User: The target is a bacterial Toprim domain-containing protein: MDGERIVIVEGITDKRKIKKILAEDIEIICTHGTLGIERMEELILDYNLDERRVYILVDEDDSGYKLRKQLTAELPHAVHIYIDKAFREVAATPEPELARALLNRHFKVKSIYLI

The starting antibody Fv, numbered sequentially along each chain, is: VH: QVQLTESGPGLVAPSQSLSITCTVSGFDIKYSQFHWVRQPPGKGLEWLVVITDNDIPYYNSALKSRLSISKDNSKSQVFLKMNSLQTDDTAMYYCARSQREMYWGQGTTLTVSS VL: DIELTQSPATLSVTPGDSVSLSCRASQSVRRRLHWYQQKSHESPRLLIKYISNLLSGIPSRFSGSGSGTDFTLSINSVETEDFGMYFCQQRLLYPYTFGGGTKLEIK

Folding the sequences together gives this model.
């Protein structure tokens, strides 16, 4: 598993979808919604988020915008991955679209999801 | 093998501008965050600025109007500019990288004197 | 801006003594408090991150504790190589800030 890169997503369905698309082992953590102060500190400490290359991939809806804002404030070094707003949710984004978003951030993706 | 090396003008007259370069070797600077920190002689550390690995700068609020940071990924260089220098800007200037391990340059001395 | 106040400014000790260095923040920095050592004519070195996590290669005689606004760096049985400056730093909010430092010197 690449110990340097880590992806933060909202929920388990997002994580499963991303793992299906990736052609490499990447650590993915779920916030399960917005975070309280203690939960945020636990994640930062437990996963060494200040020192790793952090990627934020969350929904394009109200809860996702709030979470992205929160994570940006805590992890200003994080790299943002955006889905097309038309799909609203990571889990609802077609696999080829999500694969391209990941590929644009230099993740290895399974070729069956690329044209 | 990671090395950060600061270079700058050494001596500058008041009211002029400072440009310091941090040259980085041993890794790709595109995915790292870089800080500038200064230390006046015999005094403590003062954080000046960071440029994050998404190229967003965050500045020391007291110095924000006089500072700018930029980087050139193809040259593996990070730049600090400071305008309107005063004698109390005399200090050792360090660049530092904090992404995986904490790396500091050896610093470069700036003296602001007429 | 979050201010960090370190005390004492200078601490004179004999090797073998155990010491505690204080860092107090003007508002909660939660767990985003780090400690640096700077020996004479050297660049700073990170000792402890997130209050109490020692970096690799840092001797176990160093420890950190505290929460919120009050933090302590402890050195059990000071050795001659430990003399120098110690700084706390908060990394909760920009601008990041350092404390004024504590000088640990030989008595």
């Amino acid at each position: 598993m690449d110990g340097e890169r880590i992806v933060i997503v909202e929920g388990i369905t997002d994580k499963r979808k991303i793992k299906k698309i990736l052609a490499e082992d990447i650590e993915i953590i779920c916030t399960h919604g917005t975070l309280g102060i203690e939960r945020m500190e636990e994640l930062i400490l437990d996963y060494n988020l200040d020192e790793r290359r952090v990627y934020i991939l969350v929904d394009e809806d109200d809860s996702g915008y709030k979470l992205r804002k929160q994570l940006t404030a805590e992890l200003p070094h994080a790299v943002h991955i955006y889905i097309d707003k038309a799909f609203r949710e990571v889990a609802a984004t077609p696999e080829p679209e999500l694969a391209r978003a990941l590929l644009n951030r230099h993740f290895k993706v399974k070729s069956i999801y690329l044209i | 093998q990671v090395q950060l090396t600061e270079s700058g003008p050494g001596l500058v007259a008041p009211s002029q501008s400072l440009s310091i370069t941090c040259t980085v070797s041993g890794f790709d600077i595109k995915y790292s965050q870089f800080h500038w920190v200064r230390q006046p002689p015999g005094k403590g550390l003062e954080w000046l600025v960071v440029i994050t690995d998404n190229d967003i700068p965050y500045y020391n609020s007291a110095l924000k109007s006089r500072l700018s940071i930029s980087k050139d990924n193809s040259k593996s260089q990070v730049f600090l500019k400071m305008n309107s220098l005063q004698t109390d800007d005399t200090a050792m200037y360090y660049c530092a990288r904090s992404q995986r391990e904490m790396y500091w340059g050896q610093g470069t001395t700036l003296t602001v004197s007429s | 801006d979050i201010e960090l106040t370190q005390s004492p400014a200078t601490l004179s000790v004999t090797p073998g003594d155990s010491v505690s260095l204080s860092c107090r923040a003007s508002q909660s920095v939660r767990r985003r408090l780090h400690w640096y050592q700077q020996k004479s004519h050297e660049s700073p070195r990170l000792l402890i991150k997130y209050i109490s996590n020692l970096l690799s290669g840092i001797p176990s005689r160093f420890s950190g504790s505290g929460s919120g606004t009050d933090f302590t760096l402890s050195i059990n049985s000071v050795e001659t190589e430990d003399f120098g400056m110690y700084f706390c730093q908060q990394r909760l909010l920009y601008p990041y800030t350092f404390g004024g430092g504590t000088k640990l010197e030989i008595k």

Advisor: All structures and outcomes here are computed predictions, untested by experiment.

User: Take four light-chain swaps: methionine in place of Arg30, tyrosine in place of Arg31, tryptophan in place of Tyr50 and lysine in place of Tyr94. Arg30 salt-bridges to target Glu41 and Glu74, Arg31 touches target Glu41, Tyr50 meets target Ile44, Leu45 and Asp50, and Tyr94 rests on target Pro76. What happens?

Advisor: Predicted affinity decreases sharply against the starting design, which remains the template for further swaps. The mutant has no reliable placement. Removing positive charges beside glutamates may hurt, but no single swap can be blamed.

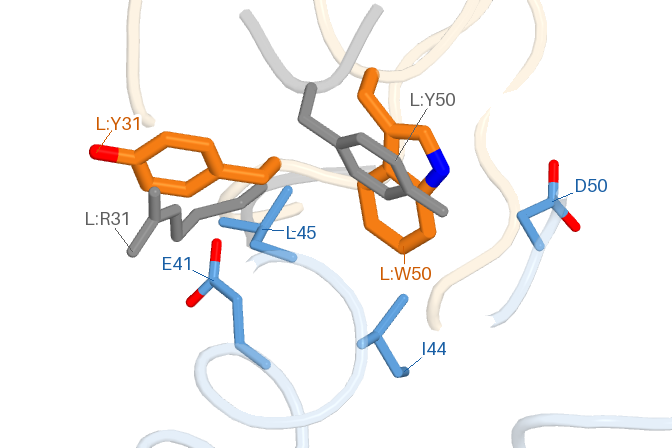
Light-chain Tyr50 to tryptophan and Arg31 to tyrosine near target Glu41, Ile44, Leu45 and Asp50, with old side chains gray, new ones orange and target residues blue. Only one of the repeated predictions is pictured each time, with dashes for its possible hydrogen bonds; the text follows the consensus of the predictions, so the two can differ.

User: What about histidine in place of light-chain Arg32, which salt-bridges to target Glu41, Asp50 and Glu74?

Advisor: Computed binding goes far down, and the docking becomes uncertain. Histidine is shorter and mostly neutral, so it probably cannot hold this acidic cluster together.

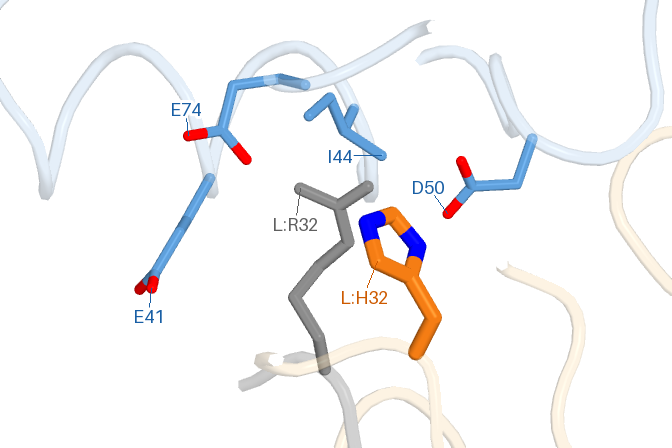
Light-chain Arg32 to histidine near target Glu41, Asp50 and Glu74.

User: And isoleucine in place of heavy-chain Tyr58, which lies against target Pro76?

Advisor: This mutant is expected to be a much weaker binder, with no dependable binding mode. Proline stacks well on aromatic rings, and branched isoleucine likely makes a poor substitute for that flat face.

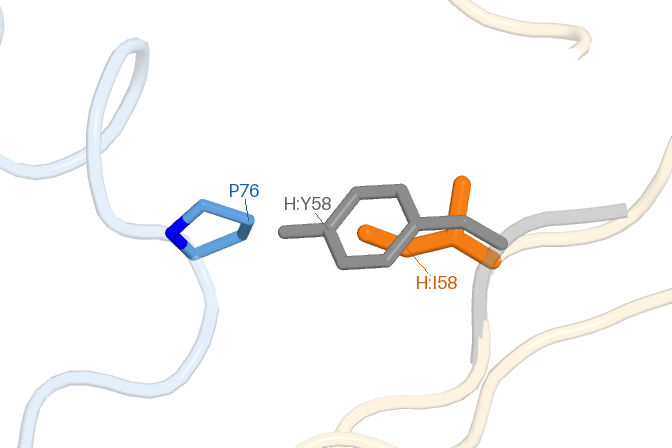
Heavy-chain Tyr58 to isoleucine near target Pro76, overlaid on the earlier design's pose.

User: Light-chain Leu92 only grazes target Glu74. How does arginine in place of Leu92 fare?

Advisor: Predicted affinity increases, and this mutant becomes the template. Arg92 makes no persistent target contact, so contacts don't explain the gain. Extra positive charge near an acidic surface may help.

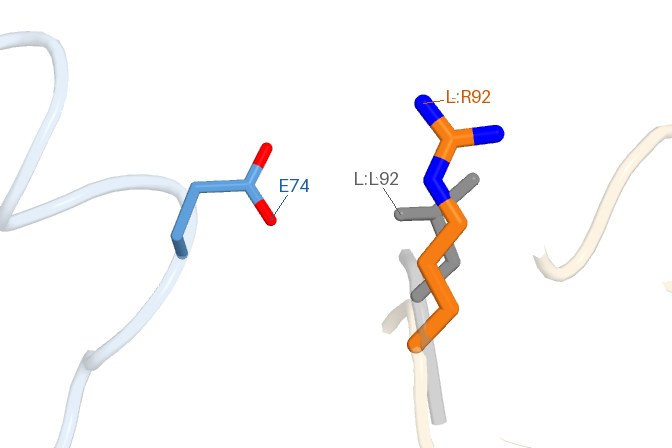
Light-chain Leu92 to arginine near target Glu74.

User: Consider asparagine in place of heavy-chain Thr52, alanine in place of heavy-chain Tyr58, proline in place of light-chain Tyr50 and lysine in place of light-chain Tyr94. Thr52 touches target His77, Tyr58 and Tyr94 border target Pro76, and Tyr50 meets target Ile44, Leu45 and Asp50.

Advisor: The mutant underperforms heavily in silico and finds no settled position. Stripping away three aromatic rings plausibly removes much of the packing, and proline may also distort its loop.

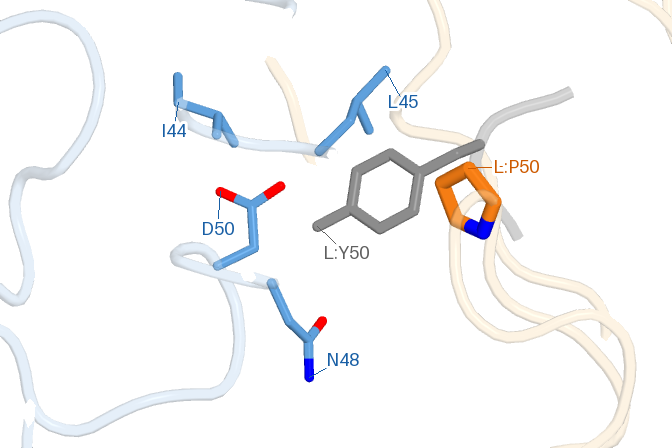
Light-chain Tyr50 to proline near target Ile44, Leu45 and Asp50.

User: Suppose the heavy chain gets tryptophan in place of Tyr31, valine in place of Tyr58 and lysine in place of Gln99, which touch target Arg53, Pro76 and Glu4 respectively. Add histidine in place of light-chain Arg32, the partner of the acidic cluster.

Advisor: Computed binding drops steeply, leaving no trustworthy complex. His32 was damaging alone and could account for this, so little can be learned about the other swaps.

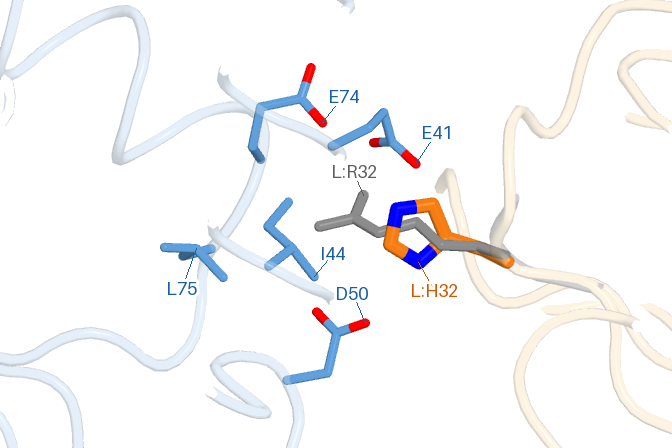
Light-chain Arg32 to histidine near target Glu41, Asp50 and Glu74, overlaid on the earlier design's pose.

User: What of glutamine in place of heavy-chain Ile56, with histidine in place of light-chain Arg31? Ile56 has no lasting target contact, while Arg31 hydrogen-bonds through its backbone to target Glu41.

Advisor: The mutant outperforms the template in silico and replaces it. Gln56 also stays clear of the target, His31 brushes target Glu41 and Leu45, and light-chain Arg30 and Arg32 lose their salt bridges to target Glu41. These contacts don't account for the gain, and neither swap can take sole credit.

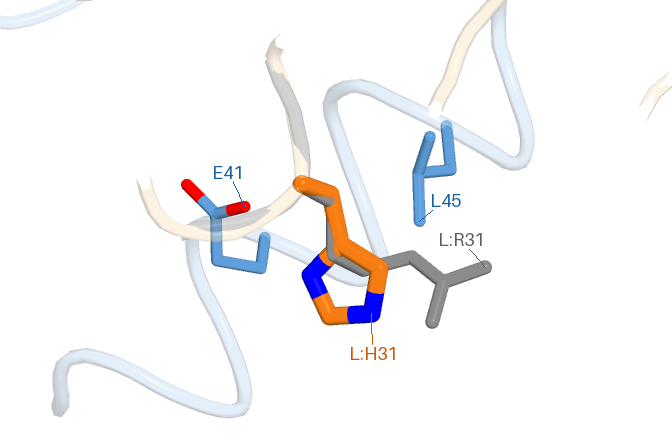
Light-chain Arg31 to histidine near target Glu41 and Leu45.

User: Heavy-chain Gln33 now hydrogen-bonds to the backbone of target Asp50. What does phenylalanine in place of Gln33 do?

Advisor: Predicted affinity decreases greatly. The ring leans on target His77, but the hydrogen bond is gone, as is the one from heavy-chain Asn54 to the target His77 backbone. New polar contacts elsewhere, including a salt bridge from heavy-chain Asp53 to target Arg53, apparently fail to compensate in this template.

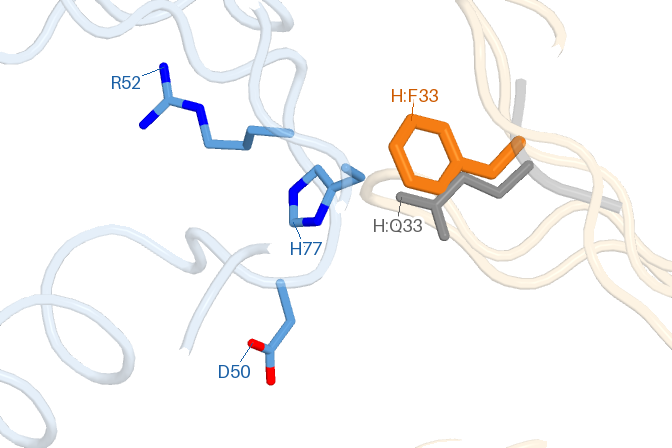
Heavy-chain Gln33 to phenylalanine near target Asp50, Arg52 and His77.

User: Try four heavy-chain swaps: lysine in place of Tyr31, serine in place of Asp53, serine in place of Asn54 and phenylalanine in place of Tyr58. Tyr31 and Asp53 touch target Arg53, while Asn54 and Tyr58 hydrogen-bond to the target backbone at His77 and Pro76 respectively.

Advisor: Computed binding goes down. Lys31 turns to target Glu4, both serines only skim target Arg53, and Phe58 sits against target Pro76 and His77. Lost backbone hydrogen bonds and looser packing around target Arg53 are plausible causes.

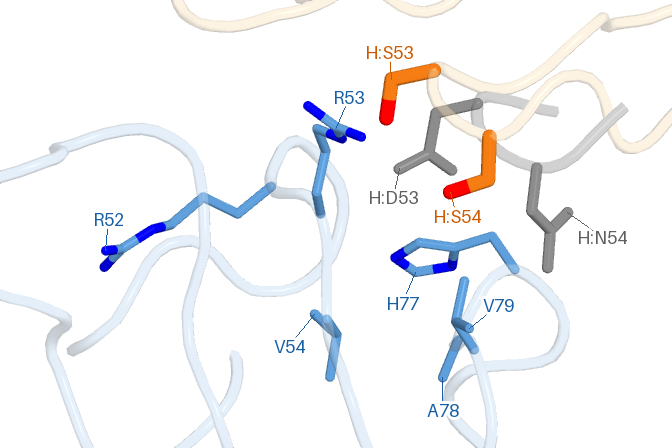
Heavy-chain Asn54 and Asp53 to serines near target Arg53, His77 and Val79.

User: How about phenylalanine in place of heavy-chain Gln33 together with phenylalanine in place of heavy-chain Tyr58? The old residues bond to the target backbone at Asp50 and Pro76.

Advisor: It is expected to be a weaker binder than the template, though by less than with Phe33 alone. Phe33 contacts target Glu51 and His77, and Phe58 keeps a ring on target Pro76. Neither can hydrogen-bond through its side chain, and heavy-chain Asn54 again loses its backbone bond, which may explain the decline.

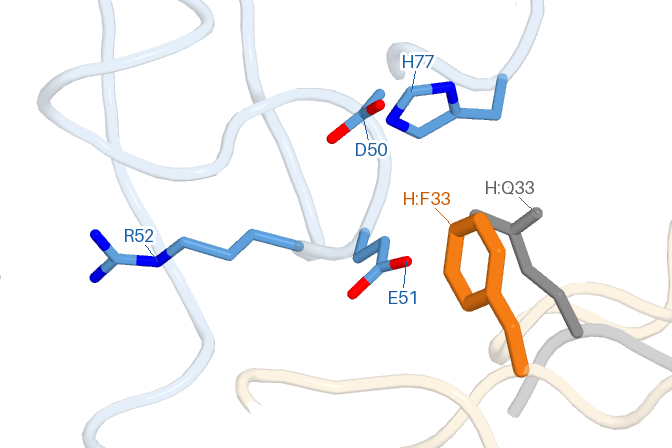
Heavy-chain Gln33 to phenylalanine near target Asp50, Glu51, Arg52 and His77.

User: Take isoleucine in place of Tyr31, tyrosine in place of Asp53 and lysine in place of Arg100 on the heavy chain, plus tyrosine in place of light-chain Arg30. The first two touch target Arg53, Arg100 grazes target Glu4 and Glu51, and Arg30 salt-bridges to target Glu74.

Advisor: Predicted affinity falls a long way. Ile31 stays on target Arg53, Tyr53 spreads across target Arg53, His77 and Val79, Lys100 meets target Glu4, and Tyr30 lies on target Ile37 and Glu41. Losing the Arg30 salt bridge may matter, but light-chain Arg92 picks up target Glu74, so the contacts explain the drop poorly.

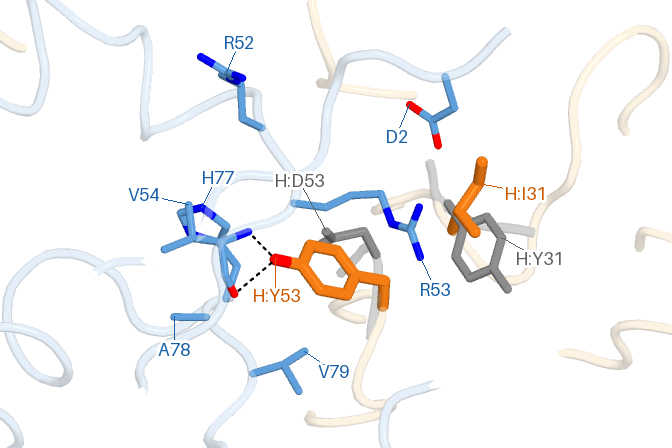
Heavy-chain Asp53 to tyrosine and Tyr31 to isoleucine near target Arg53, His77 and Val79.

User: And lysine in place of heavy-chain Tyr31, with glycine in place of heavy-chain Gln99? Tyr31 covers target Arg53, and Gln99 lightly touches target Glu4, Glu51 and Arg52.

Advisor: The mutant underperforms by a wide margin in silico, and its placement is unresolved. Lysine trades a ring for a like charge near target Arg53, and glycine may loosen the third heavy-chain loop. Either could contribute.

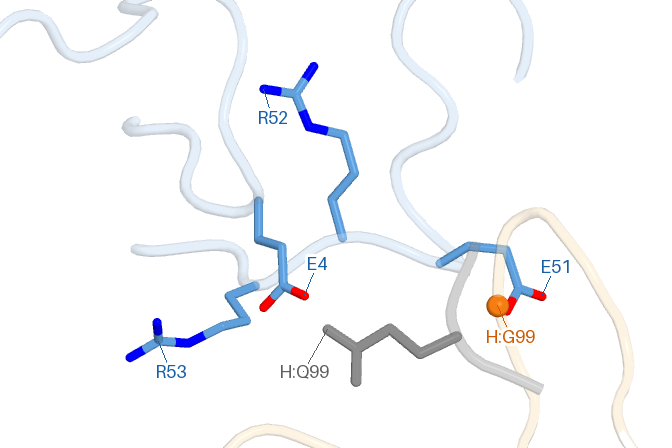
Heavy-chain Gln99 to glycine near target Glu4, Glu51 and Arg52, overlaid on the earlier design's pose.

User: Consider glutamine in place of heavy-chain Tyr31, threonine in place of heavy-chain Gln33, lysine in place of light-chain Arg30 and leucine in place of light-chain Arg32. The heavy-chain pair touch target Arg53 and Asp50, both arginines salt-bridge to target Glu74, and Arg32 also reaches target Asp50.

Advisor: A much weaker binder is expected, with no credible docking. Lysine preserves the charge at position 30, but leucine cannot pair with carboxylates, making it a likely suspect among the four.

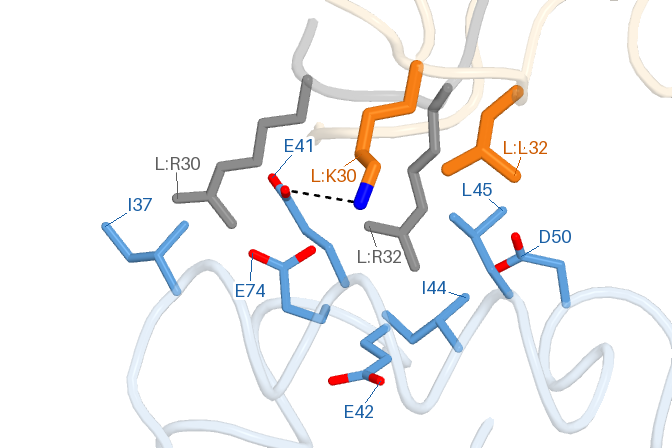
Light-chain Arg32 to leucine and Arg30 to lysine near target Glu41, Asp50 and Glu74.

User: What about glutamine in place of heavy-chain Tyr31, valine in place of heavy-chain Tyr58, asparagine in place of light-chain Arg30 and histidine in place of light-chain Arg32? The tyrosines meet target Arg53 and Pro76, and the arginines share target Glu74.

Advisor: Computed binding plunges, and no clear complex emerges. That fits the earlier losses from putting histidine at light-chain 32 or removing the ring at heavy-chain 58.

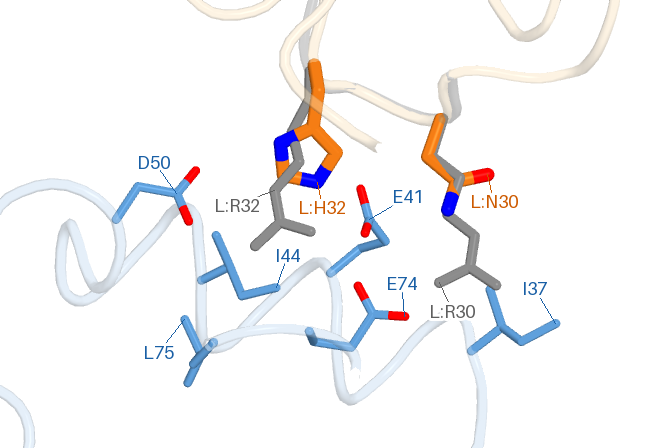
Light-chain Arg32 to histidine and Arg30 to asparagine near target Glu41, Asp50 and Glu74, overlaid on the earlier design's pose.

User: Suppose the heavy chain gets serine in place of Asp28, lysine in place of Tyr31, aspartate in place of Asn54 and threonine in place of Ser98. Asp28 and Ser98 have no regular target contact, Tyr31 touches target Arg53, and Asn54 bonds to the target His77 backbone.

Advisor: Predicted affinity decreases sharply, and the arrangement is uncertain. Aspartate lacks asparagine's side-chain hydrogen-bond donor, which may matter alongside the loss of Tyr31's ring.

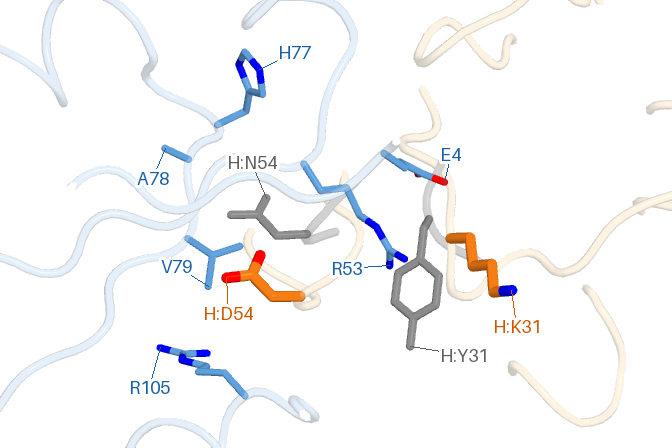
Heavy-chain Asn54 to aspartate and Tyr31 to lysine near target Glu4, Arg53 and His77.

User: Take phenylalanine in place of heavy-chain Gln33, serine in place of heavy-chain Asp53, arginine in place of light-chain His31 and tryptophan in place of light-chain Tyr50. Gln33 and Tyr50 hydrogen-bond to target Asp50, Tyr50 also touches target Leu45, Asp53 meets target Arg53, and His31 brushes target Glu41 and Leu45.

Advisor: Computed binding goes up, making this the template. Phe33 nestles among target Asp50, Glu51, Arg52 and His77, with Ser53 making only light contact nearby. Restored Arg31 salt-bridges to target Glu38, and Trp50 covers target Ile44 and Leu45. Light-chain Arg30 regains its bridge to target Glu41, while light-chain Arg32 loses target Asp50.

Phe33 hurt alone, so its effect seems to depend on context. The small serine may give it room, and heavy-chain Asn54 keeps its backbone bond this time, but no swap's share is isolated.

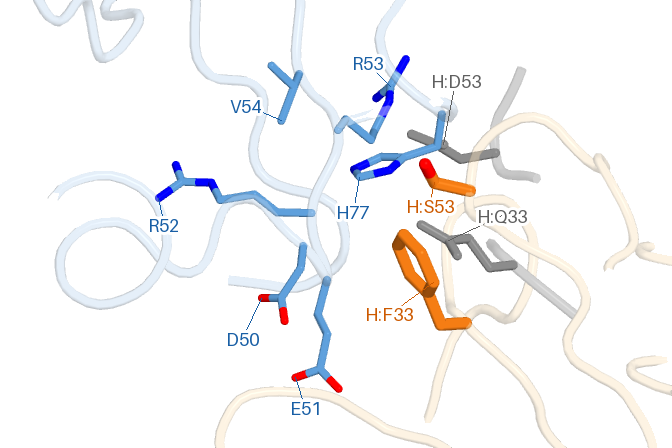
Heavy-chain Gln33 to phenylalanine and Asp53 to serine near target Asp50, Glu51, Arg52, Arg53 and His77.

User: How about lysine in place of heavy-chain Tyr31, with glycine in place of light-chain Arg30? Tyr31 rests on target Arg53, while Arg30 lies along target Ile37 and salt-bridges to target Glu41 and Glu74.

Advisor: The mutant underperforms in silico. Lys31 just reaches target Glu4, and Gly30 scarcely meets target Glu41. A new hydrogen bond from heavy-chain Ser53 to target Glu4 seems too little to repay the lost packing and salt bridges.

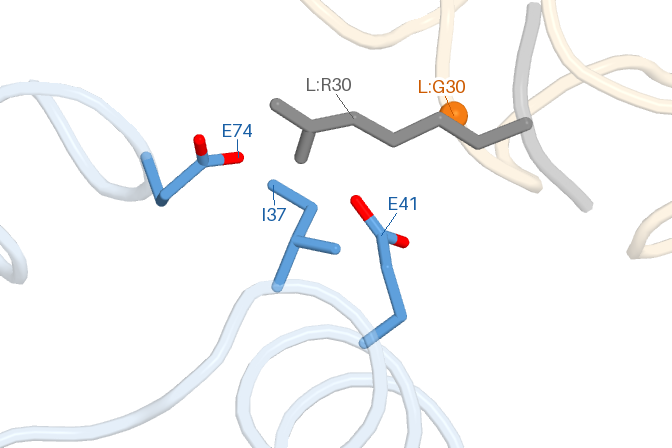
Light-chain Arg30 to glycine near target Ile37, Glu41 and Glu74.

User: Which design is best overall?

Advisor: The current template, carrying heavy-chain Phe33, Ser53 and Gln56 and light-chain Trp50 and Arg92, has a confidently modelled interface and is expected to be a much stronger binder than the start: VH: QVQLTESGPGLVAPSQSLSITCTVSGFDIKYSFFHWVRQPPGKGLEWLVVITSNDQPYYNSALKSRLSISKDNSKSQVFLKMNSLQTDDTAMYYCARSQREMYWGQGTTLTVSS VL: DIELTQSPATLSVTPGDSVSLSCRASQSVRRRLHWYQQKSHESPRLLIKWISNLLSGIPSRFSGSGSGTDFTLSINSVETEDFGMYFCQQRRLYPYTFGGGTKLEIK

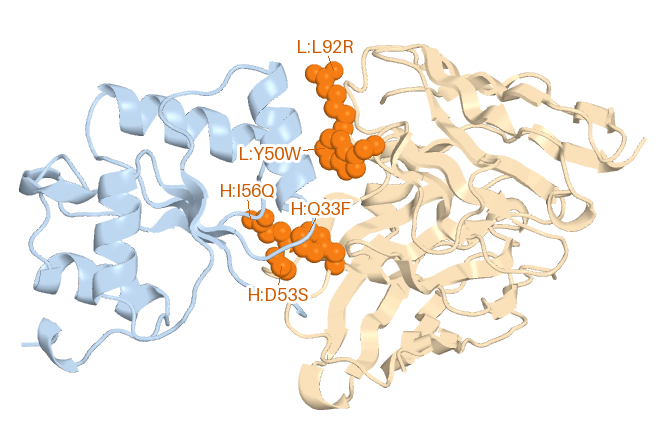
The final complex, with the target pale blue, the binder pale orange and side chains that differ from the start as orange spheres.

User: What does this target want from a binder?

Advisor: The predictions favor long, positive side chains facing its acids. Light-chain Arg30, Arg31 and Arg32 engage target Glu38, Glu41 and Glu74, with the clearest evidence for Arg32, while position 31 tolerates histidine. Light-chain Arg92 helps without a steady contact. Light-chain Lys49 and Arg91 also pair with target Glu51, and heavy-chain Arg97 with target Asp2, though none was varied.

They also favor aromatic rings: heavy-chain Tyr58 and light-chain Tyr94 on target Pro76, heavy-chain Tyr31 on target Arg53, and light-chain Trp50 on target Ile44 and Leu45. Heavy-chain Asn54 supplies an amide for the target His77 backbone, and heavy-chain Phe33 is favored only alongside its accompanying swaps.

They argue against replacing light-chain Arg32, putting a nonaromatic residue at heavy-chain 58, or adding heavy-chain Phe33 alone. Every mutant lacking heavy-chain Tyr31 or light-chain Arg30 also loses predicted affinity, though always with other swaps present.